The binder covers a patch of chorismate pyruvate-lyase, from Enterobacterales, made up of two short helical stretches and their adjoining loops. Proline, alanine, leucine and tyrosine side chains give this surface a nonpolar part, bordered by glutamines, threonines and serines that can form hydrogen bonds. All structures and binding outcomes described here are computational predictions, not measurements.

Target sequence: MPHPALTQLRALHYFAAMPPLDAHLRDWLLLEDSMTKRFEQQGKKVSVIMVNEGFVGRDALAGEAPLLPSEPRYWLREIILCANGEPWLAGRTIVPESTLSGPELALQQLGQTPLGRYLFTSSTLTRDFIEIGRHAELWGRRSRLRLSGKPLLLTELFLPASPLY

Starting binder, an 84-residue helical miniprotein: SQAERAVRGLRELRRRLARGQVSAAAAYKEAFGLLSQEEKDDFFGQMDAFARMLRRRAGPEPTEKQTVLVMIDFLVEMIERAMQ

The predicted pose of the binder on its target:
């Protein structure tokens, strides 16, 4: 059964250009540092609910496909990031199989480790773009990131209990 | 202790991998299965150090087997350091 938050995340509609955002929204939506660390700075214990993880074909990517290199397989990871057990963020990570080499092979073994713990301790992390999206009253964001120059796509939906709201 | 069991398991796994008795993909999964969640979190917090060790020992384009061998070595060192 698909988790409802991941269904909502996949239904995000992205703005063609950066929408007008007040200071509070900019502070959360355009955070350039670890969301995990941000949640911990709120005095919360961060945990992960694993929803899906595994290889998928390109047909599972829908609107995401044009944002990544065309390959037969991608590593998919879908999680709910919780603060003191309360769902704050839904996350969807898509990693082309060619990105899974060298140190980045470890991405397949994250399990209960929040992705931000790895990403934001890596000196090779860069961001190609960030786009902002909405689904109903929920805000989301999507970025193409690179580790050692190799791409991955990270999509995040802020859930109603999060401090963004 | 759980840390001592993990180190023994990792060393045995390294030997099997080096001898071709287990695939790199299977060894990778097995190695992480030997770790506590805290040890996994520690490893992912040290990925730059792992990447430097990997480049030093296996060069700029390591094979999957080379990557897993070096990763096992890194994990053993990490766990043994934590036991002190």
């Amino acid at each position: 059964m698909p988790h409802p938050a991941l269904t909502q995340l996949r239904a995000l509609h992205y703005f063609a250009a950066m929408p007008p955002l007040d200071a509070h929204l900019r502070d959360w939506l355009l955070l350039e540092d670890s969301m995990t660390k941000r949640f911990e700075q709120q005095g919360k214990k961060v945990s992960v609910i694993m929803v899906n993880e595994g290889f998928v074909g390109r047909d599972a990517l829908a609107g995401e496909a044009p944002l990544l290199p065309s390959e037969p397989r991608y590593w998919l990871r879908e999680i709910i990031l919780c603060a003191n057990g309360e769902p704050w963020l839904a996350g969807r990570t898509i990693v082309p199989e060619s990105t899974l080499s060298g140190p980045e092979l470890a991405l397949q073994q994250l399990g209960q480790t929040p992705l931000g713990r790895y990403l934001f301790t890596s000196s090779t992390l860069t961001r190609d773009f960030i786009e902002i999206g909405r689904h109903a009253e929920l805000w989301g964001r999507r970025s193409r990131l690179r580790l050692s120059g190799k791409p991955l796509l990270l999509t995040e939906l802020f859930l109603p209990a999060s401090p963004l709201y | 202790s759980q840390a001592e069991r993990a180190v023994r398991g990792l060393r045995e796994l390294r030997r099997r991998l080096a001898r071709g008795q287990v695939s790199a993909a299977a060894a990778y999964k097995e190695a992480f299965g030997l770790l506590s969640q805290e040890e996994k979190d520690d490893f992912f917090g040290q990925m730059d150090a792992f990447a430097r060790m990997l480049r030093r020992r296996a060069g700029p384009e390591p094979t999957e087997k080379q990557t897993v061998l070096v990763m096992i070595d890194f994990l053993v060192e990490m766990i043994e350091r934590a036991m002190q």

Below, residues numbered 100 or higher belong to the target, and all others to the binder. Helix 3 of the binder supplies most of the starting interface, with Phe44 lying against Ala106, Gln109, Leu110, Thr113 and Tyr118. Helices 2 and 4 add contacts alongside it. Each round applies substitutions to the template, the best design so far, and is judged against it.

## Round 1: positions 28, 42 and 48

Y28H, D42E and D48E together are predicted to strengthen binding greatly. In helix 2, the smaller His28 still rests on Leu105 and Gln109, but gives up the tyrosine's backbone hydrogen bonds and its contact with Ala106. Phe43 and Met71 now reach Ala106, and Thr67 replaces Glu64 against Leu105, suggesting that the helices settle differently. In helix 3, Glu48 keeps a hydrogen bond to Ser123 while losing the aspartate's other contacts, and position 42 stays off the interface. The gain cannot be assigned to one substitution, and all three enter the template.

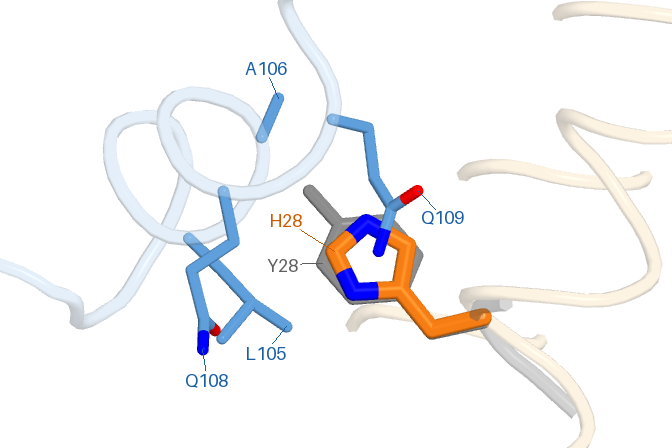
Y28H beside Leu105, Ala106, Gln108 and Gln109, with the old side chain in gray, the new one in orange and the target's residues in blue. These views use one predicted model apiece and draw its polar contacts as dashes; the text follows the consensus of the predictions, so the two can differ.

## Round 2: positions 29, 37 and 44

With K29H, Q37G and F44Y, the design is far inferior by the score. No reliable bound arrangement emerges, so explanations rest on the template. Glycine removes the Gln37 side chain, which lies against Gln112 and hydrogen-bonds to Thr113, while tyrosine adds a hydroxyl to the largely nonpolar surroundings of Phe44. Either could be costly; Lys29 only grazes Gln109.

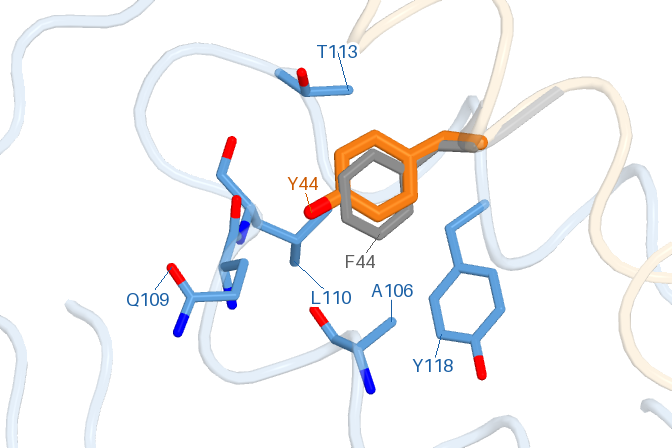
F44Y laid onto the template's pose, among Ala106, Gln109, Leu110, Thr113 and Tyr118.

## Round 3: positions 9, 57 and 71

The predicted effect of G9K, R57K and M71I is clearly positive. Positions 9 and 57 make no lasting target contact before or after, and Ile71 in helix 4 loses the methionine's contact with Ala106, so the contacts do not explain the gain. Replacing a flexible glycine may stabilize helix 1, though this is not tested separately. All three substitutions are carried forward.

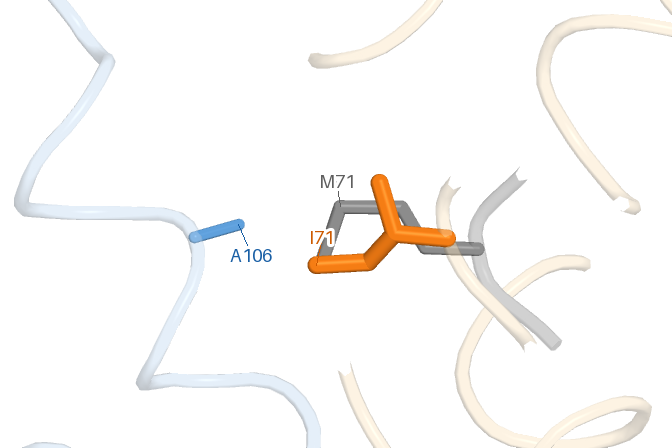
M71I beside Ala106 of the target.

## Round 4: positions 29, 44 and 50

Combining K29H, F44M and F50V is predicted to weaken binding sharply. Met44 reaches the same target residues as Phe44, but a flexible chain may fill the site less well than a flat ring. The shorter Val50 loses Pro103, and Phe43 leaves Ala106, although Thr67 picks up Gly102. His29, like the lysine, only skims Gln109.

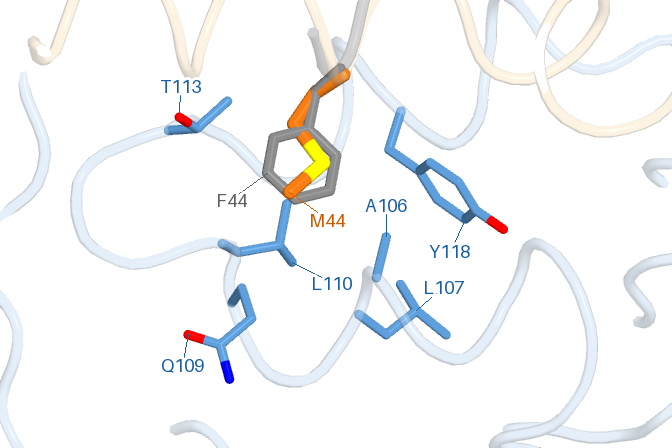
F44M among Ala106, Leu107, Gln109, Leu110, Thr113 and Tyr118.

## Round 5: positions 32, 44 and 64

F32S, F44L and E64D give a design that is much inferior by the score. Its placement on the target is uncertain. In the template, Phe32 covers Gln109, Phe44 fills the central site, and Glu64 is back against Leu105. Every replacement is smaller, so the combined loss of packing is a plausible cause.

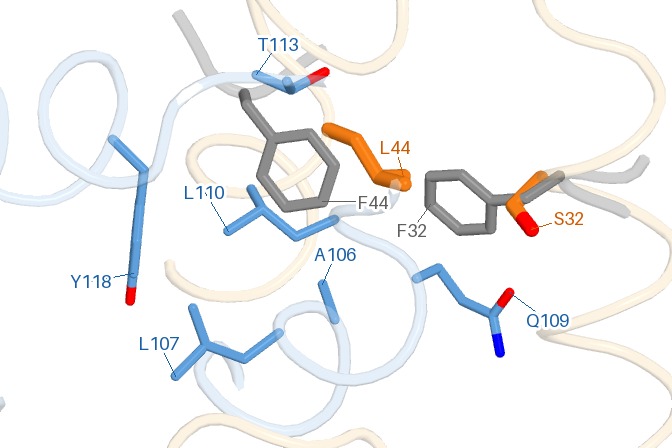
F44L and F32S laid onto the template's pose, near Ala106, Gln109, Leu110, Thr113 and Tyr118.

## Round 6: positions 43, 50 and 64

For F43Y, F50G and E64R, the predicted effect is strongly negative. Tyr43 preserves the Ala106 contact, and Arg64 stays on Leu105 while adding a hydrogen bond to the Leu100 backbone. His28 also gains a hydrogen bond to Gln109, and Thr67 meets Gly102. Gly50, however, no longer covers Pro103 and may loosen helix 3, losses that could outweigh the new polar contacts.

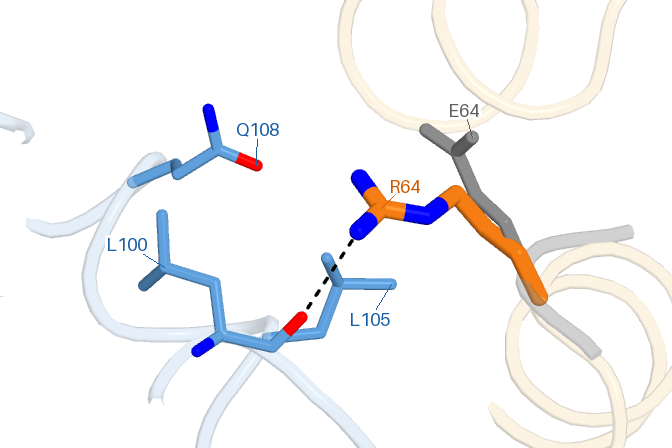
E64R near Leu100, Leu105 and Gln108.

## Round 7: positions 29, 32 and 44

K29E, F32Y and F44L are predicted to weaken binding substantially. The model cannot place this variant with confidence. Position 32, which faces Gln109, stays aromatic but gains a hydroxyl, and the charge at peripheral position 29 is reversed. F44L is shared with round 5, which casts suspicion on the lost ring without isolating it.

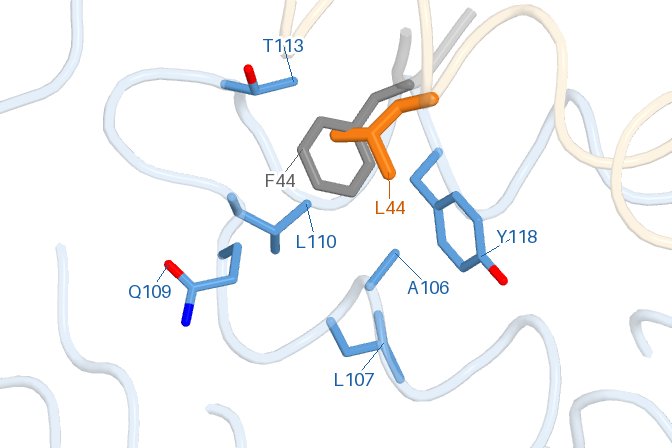
F44L with Ala106, Leu107, Gln109, Leu110, Thr113 and Tyr118.

## Round 8: positions 28, 44 and 47

The variant carrying H28Q, F44M and M47L is inferior by the score, and by a wide margin. It yields no dependable model of the complex. The template's His28 lies on Leu105 and Gln109, while Met47 spans Pro103, Ala106 and Tyr118 next to Phe44. Positions 44 and 47 both stay hydrophobic, suggesting that shape matters here as well.

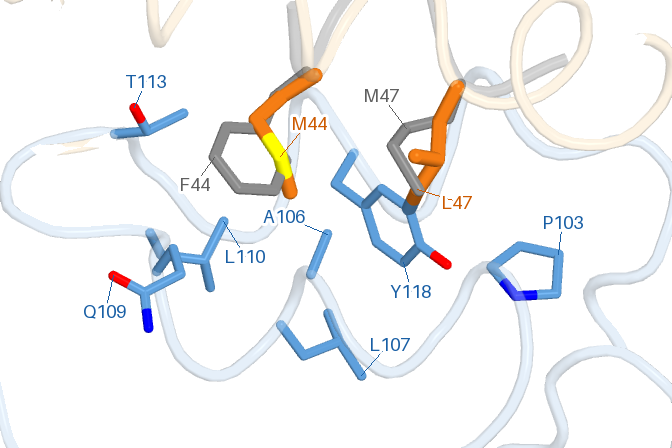
F44M and M47L near Pro103, Ala106, Gln109, Leu110, Thr113 and Tyr118.

## Round 9: positions 37, 48 and 50

Q37I, E48L and F50I have a large negative predicted effect. The aliphatic side chains at 37 and 48 cannot hydrogen-bond: Ile37 leaves Gln112 and Thr113, and Leu48 merely brushes Ser123. Ile50 loses Pro103, and Met47 loses Ala106. Asp41 trades its bond to Thr113 for a salt bridge with Arg117, Lys40 bonds to the Gln109 backbone and Thr67 meets Gly102, but these gains apparently do not compensate.

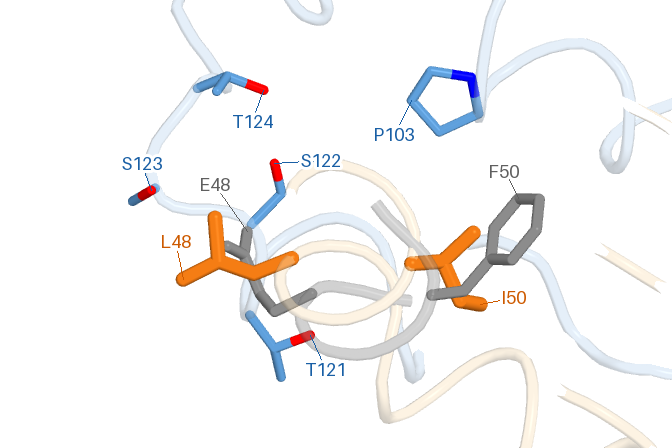
E48L and F50I with Pro103, Thr121, Ser122, Ser123 and Thr124.

## Round 10: positions 32, 62 and 64

Introducing F32L, P62I and E64L is predicted to weaken binding markedly. The binding mode is left unresolved, even with Phe44 intact. Leu32 offers Gln109 no aromatic face, and Leu64 removes a charge beside Leu105. Pro62 hardly reaches Gly102, but replacing it may relax the loop leading into helix 4.

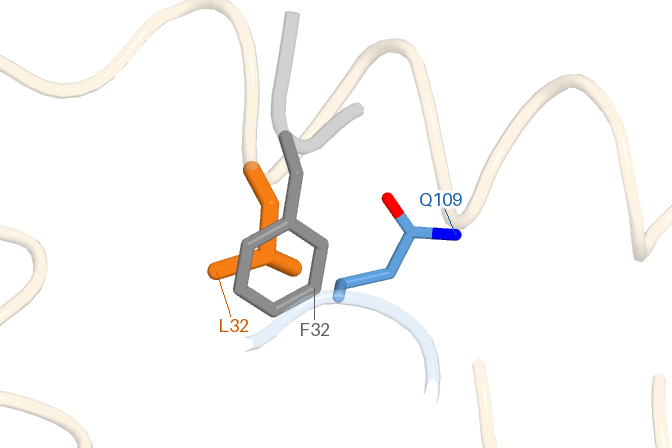
F32L beside Gln109 of the target.

## Round 11: positions 32, 47 and 51

After F32N, M47S and A51G, the binder is far inferior by the score. No trustworthy complex is obtained. All three substitutions remove nonpolar surface: from Gln109 at position 32, from Pro103, Ala106 and Tyr118 at 47, and from Pro103 at 51. Serine and glycine may also make helix 3 less stable.

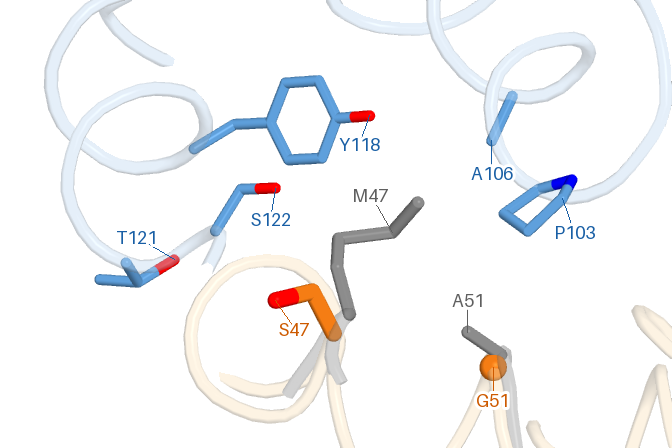
M47S and A51G laid onto the template's pose, near Pro103, Ala106, Tyr118, Thr121 and Ser122.

## Round 12: positions 40, 44 and 50

The predicted effect of K40P, F44D and F50M is heavily negative. This variant finds no convincing position on the target. Aspartate would put a charge where Phe44 meets Ala106, Leu110 and Tyr118, and methionine removes the ring over Pro103. Lys40 has only a glancing contact with Thr113, but proline there could distort helix 3.

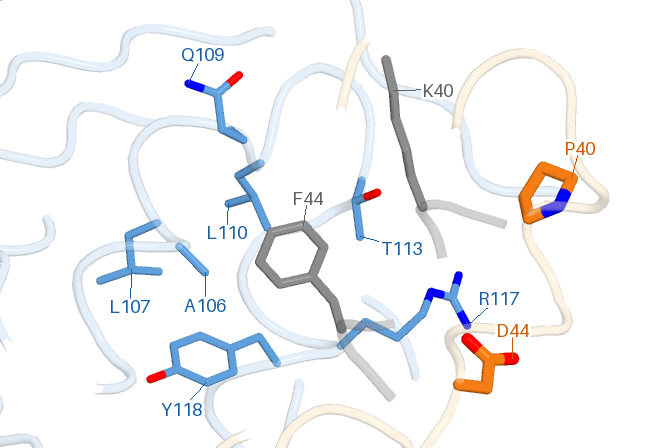
F44D and K40P laid onto the template's pose, near Ala106, Leu110, Thr113, Arg117 and Tyr118.

## Round 13: positions 40, 43 and 44

Together, K40L, F43T and F44L are predicted to weaken binding greatly. Leu44 keeps Leu110 and Thr113 but loses Ala106, Gln109 and Tyr118, consistent with leucine being too small to span the site. Thr43 also falls short of Ala106. Leu40 only skirts the stretch from Gln109 to Thr113, and a new contact between Thr67 and Gly102 seems to offer little in return.

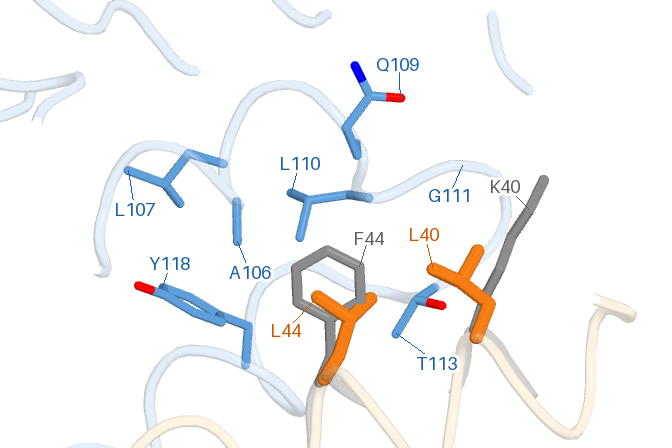
F44L and K40L near Ala106, Gln109, Leu110, Gly111, Thr113 and Tyr118.

## Round 14: positions 28, 44 and 48

H28S, F44T and E48Q leave the design much inferior by the score. Ser28 loses Leu105 and retains only a faint contact with Gln109. Thr44 sits against Thr113, Arg117 and Tyr118, away from Ala106, Gln109 and Leu110. Gln48 shifts from Ser123 to Thr121 and Ser122, bonding to the Thr121 backbone, and Gln37 adds a bond to the Gln112 backbone. Again, new hydrogen bonds appear unable to offset lost packing.

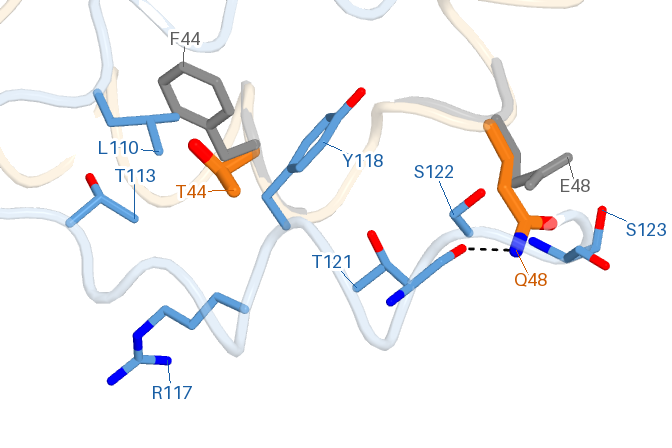
F44T and E48Q near Leu110, Thr113, Arg117, Tyr118, Thr121, Ser122 and Ser123.

## Round 15: positions 33, 36 and 42

The predicted effect of G33A, S36T and E42R is essentially neutral. None of these positions holds a lasting contact with the target in either form, which probably explains why even the charge reversal at 42 is tolerated. The template is retained.

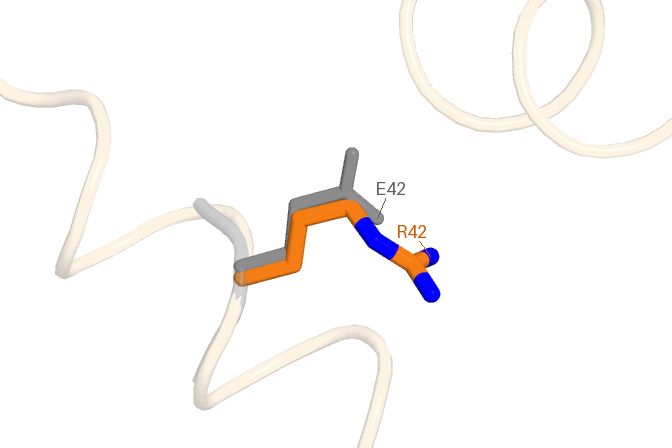
E42R, with no target residue close enough to be drawn.

## The resulting design and its interface

The best design is that of round 3, carrying G9K, Y28H, D42E, D48E, R57K and M71I. It is far superior to the start by the score, and its interface is predicted with confidence.

Final sequence: SQAERAVRKLRELRRRLARGQVSAAAAHKEAFGLLSQEEKDEFFGQMEAFARMLRRKAGPEPTEKQTVLVIIDFLVEMIERAMQ

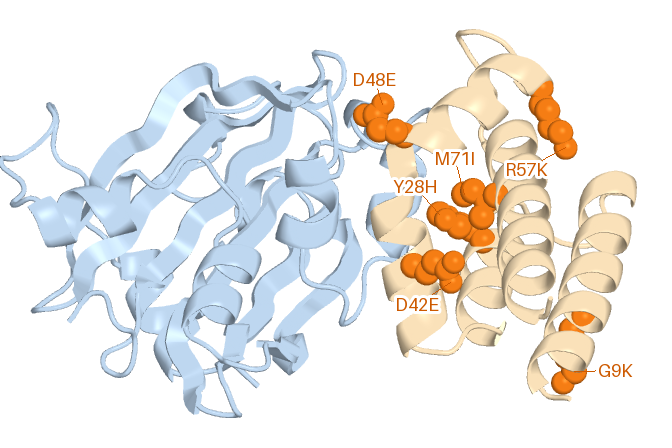
The final complex, with the target in pale blue, the binder in pale orange and the side chains that differ from the start as orange spheres.

Because substitutions always came in groups, preferences at single positions are inferences. The predictions favor a hydrophobic face on helix 3: Phe44 across Ala106, Gln109, Leu110, Thr113 and Tyr118, Met47 between Pro103, Ala106 and Tyr118, Phe43 on Ala106, and Phe50, Ala51 and Leu54 around Pro103. Beside this face, they favor His28 and Phe32 against Gln109, with His28, Glu64 and Thr67 covering Leu105. At the polar rim, they favor hydrogen-bonding side chains: Gln37 and Asp41 for Thr113, and Glu48 for Ser123.

The predictions argue against replacing Phe32, Phe44, Met47 or Phe50, since every variant that does so fares far worse, even with another hydrophobic or aromatic residue. They also disfavor putting glycine or proline into helix 3, making the rim aliphatic, and trading packing for extra hydrogen bonds. Positions away from the target, such as 33, 36 and 42, appear to allow more freedom.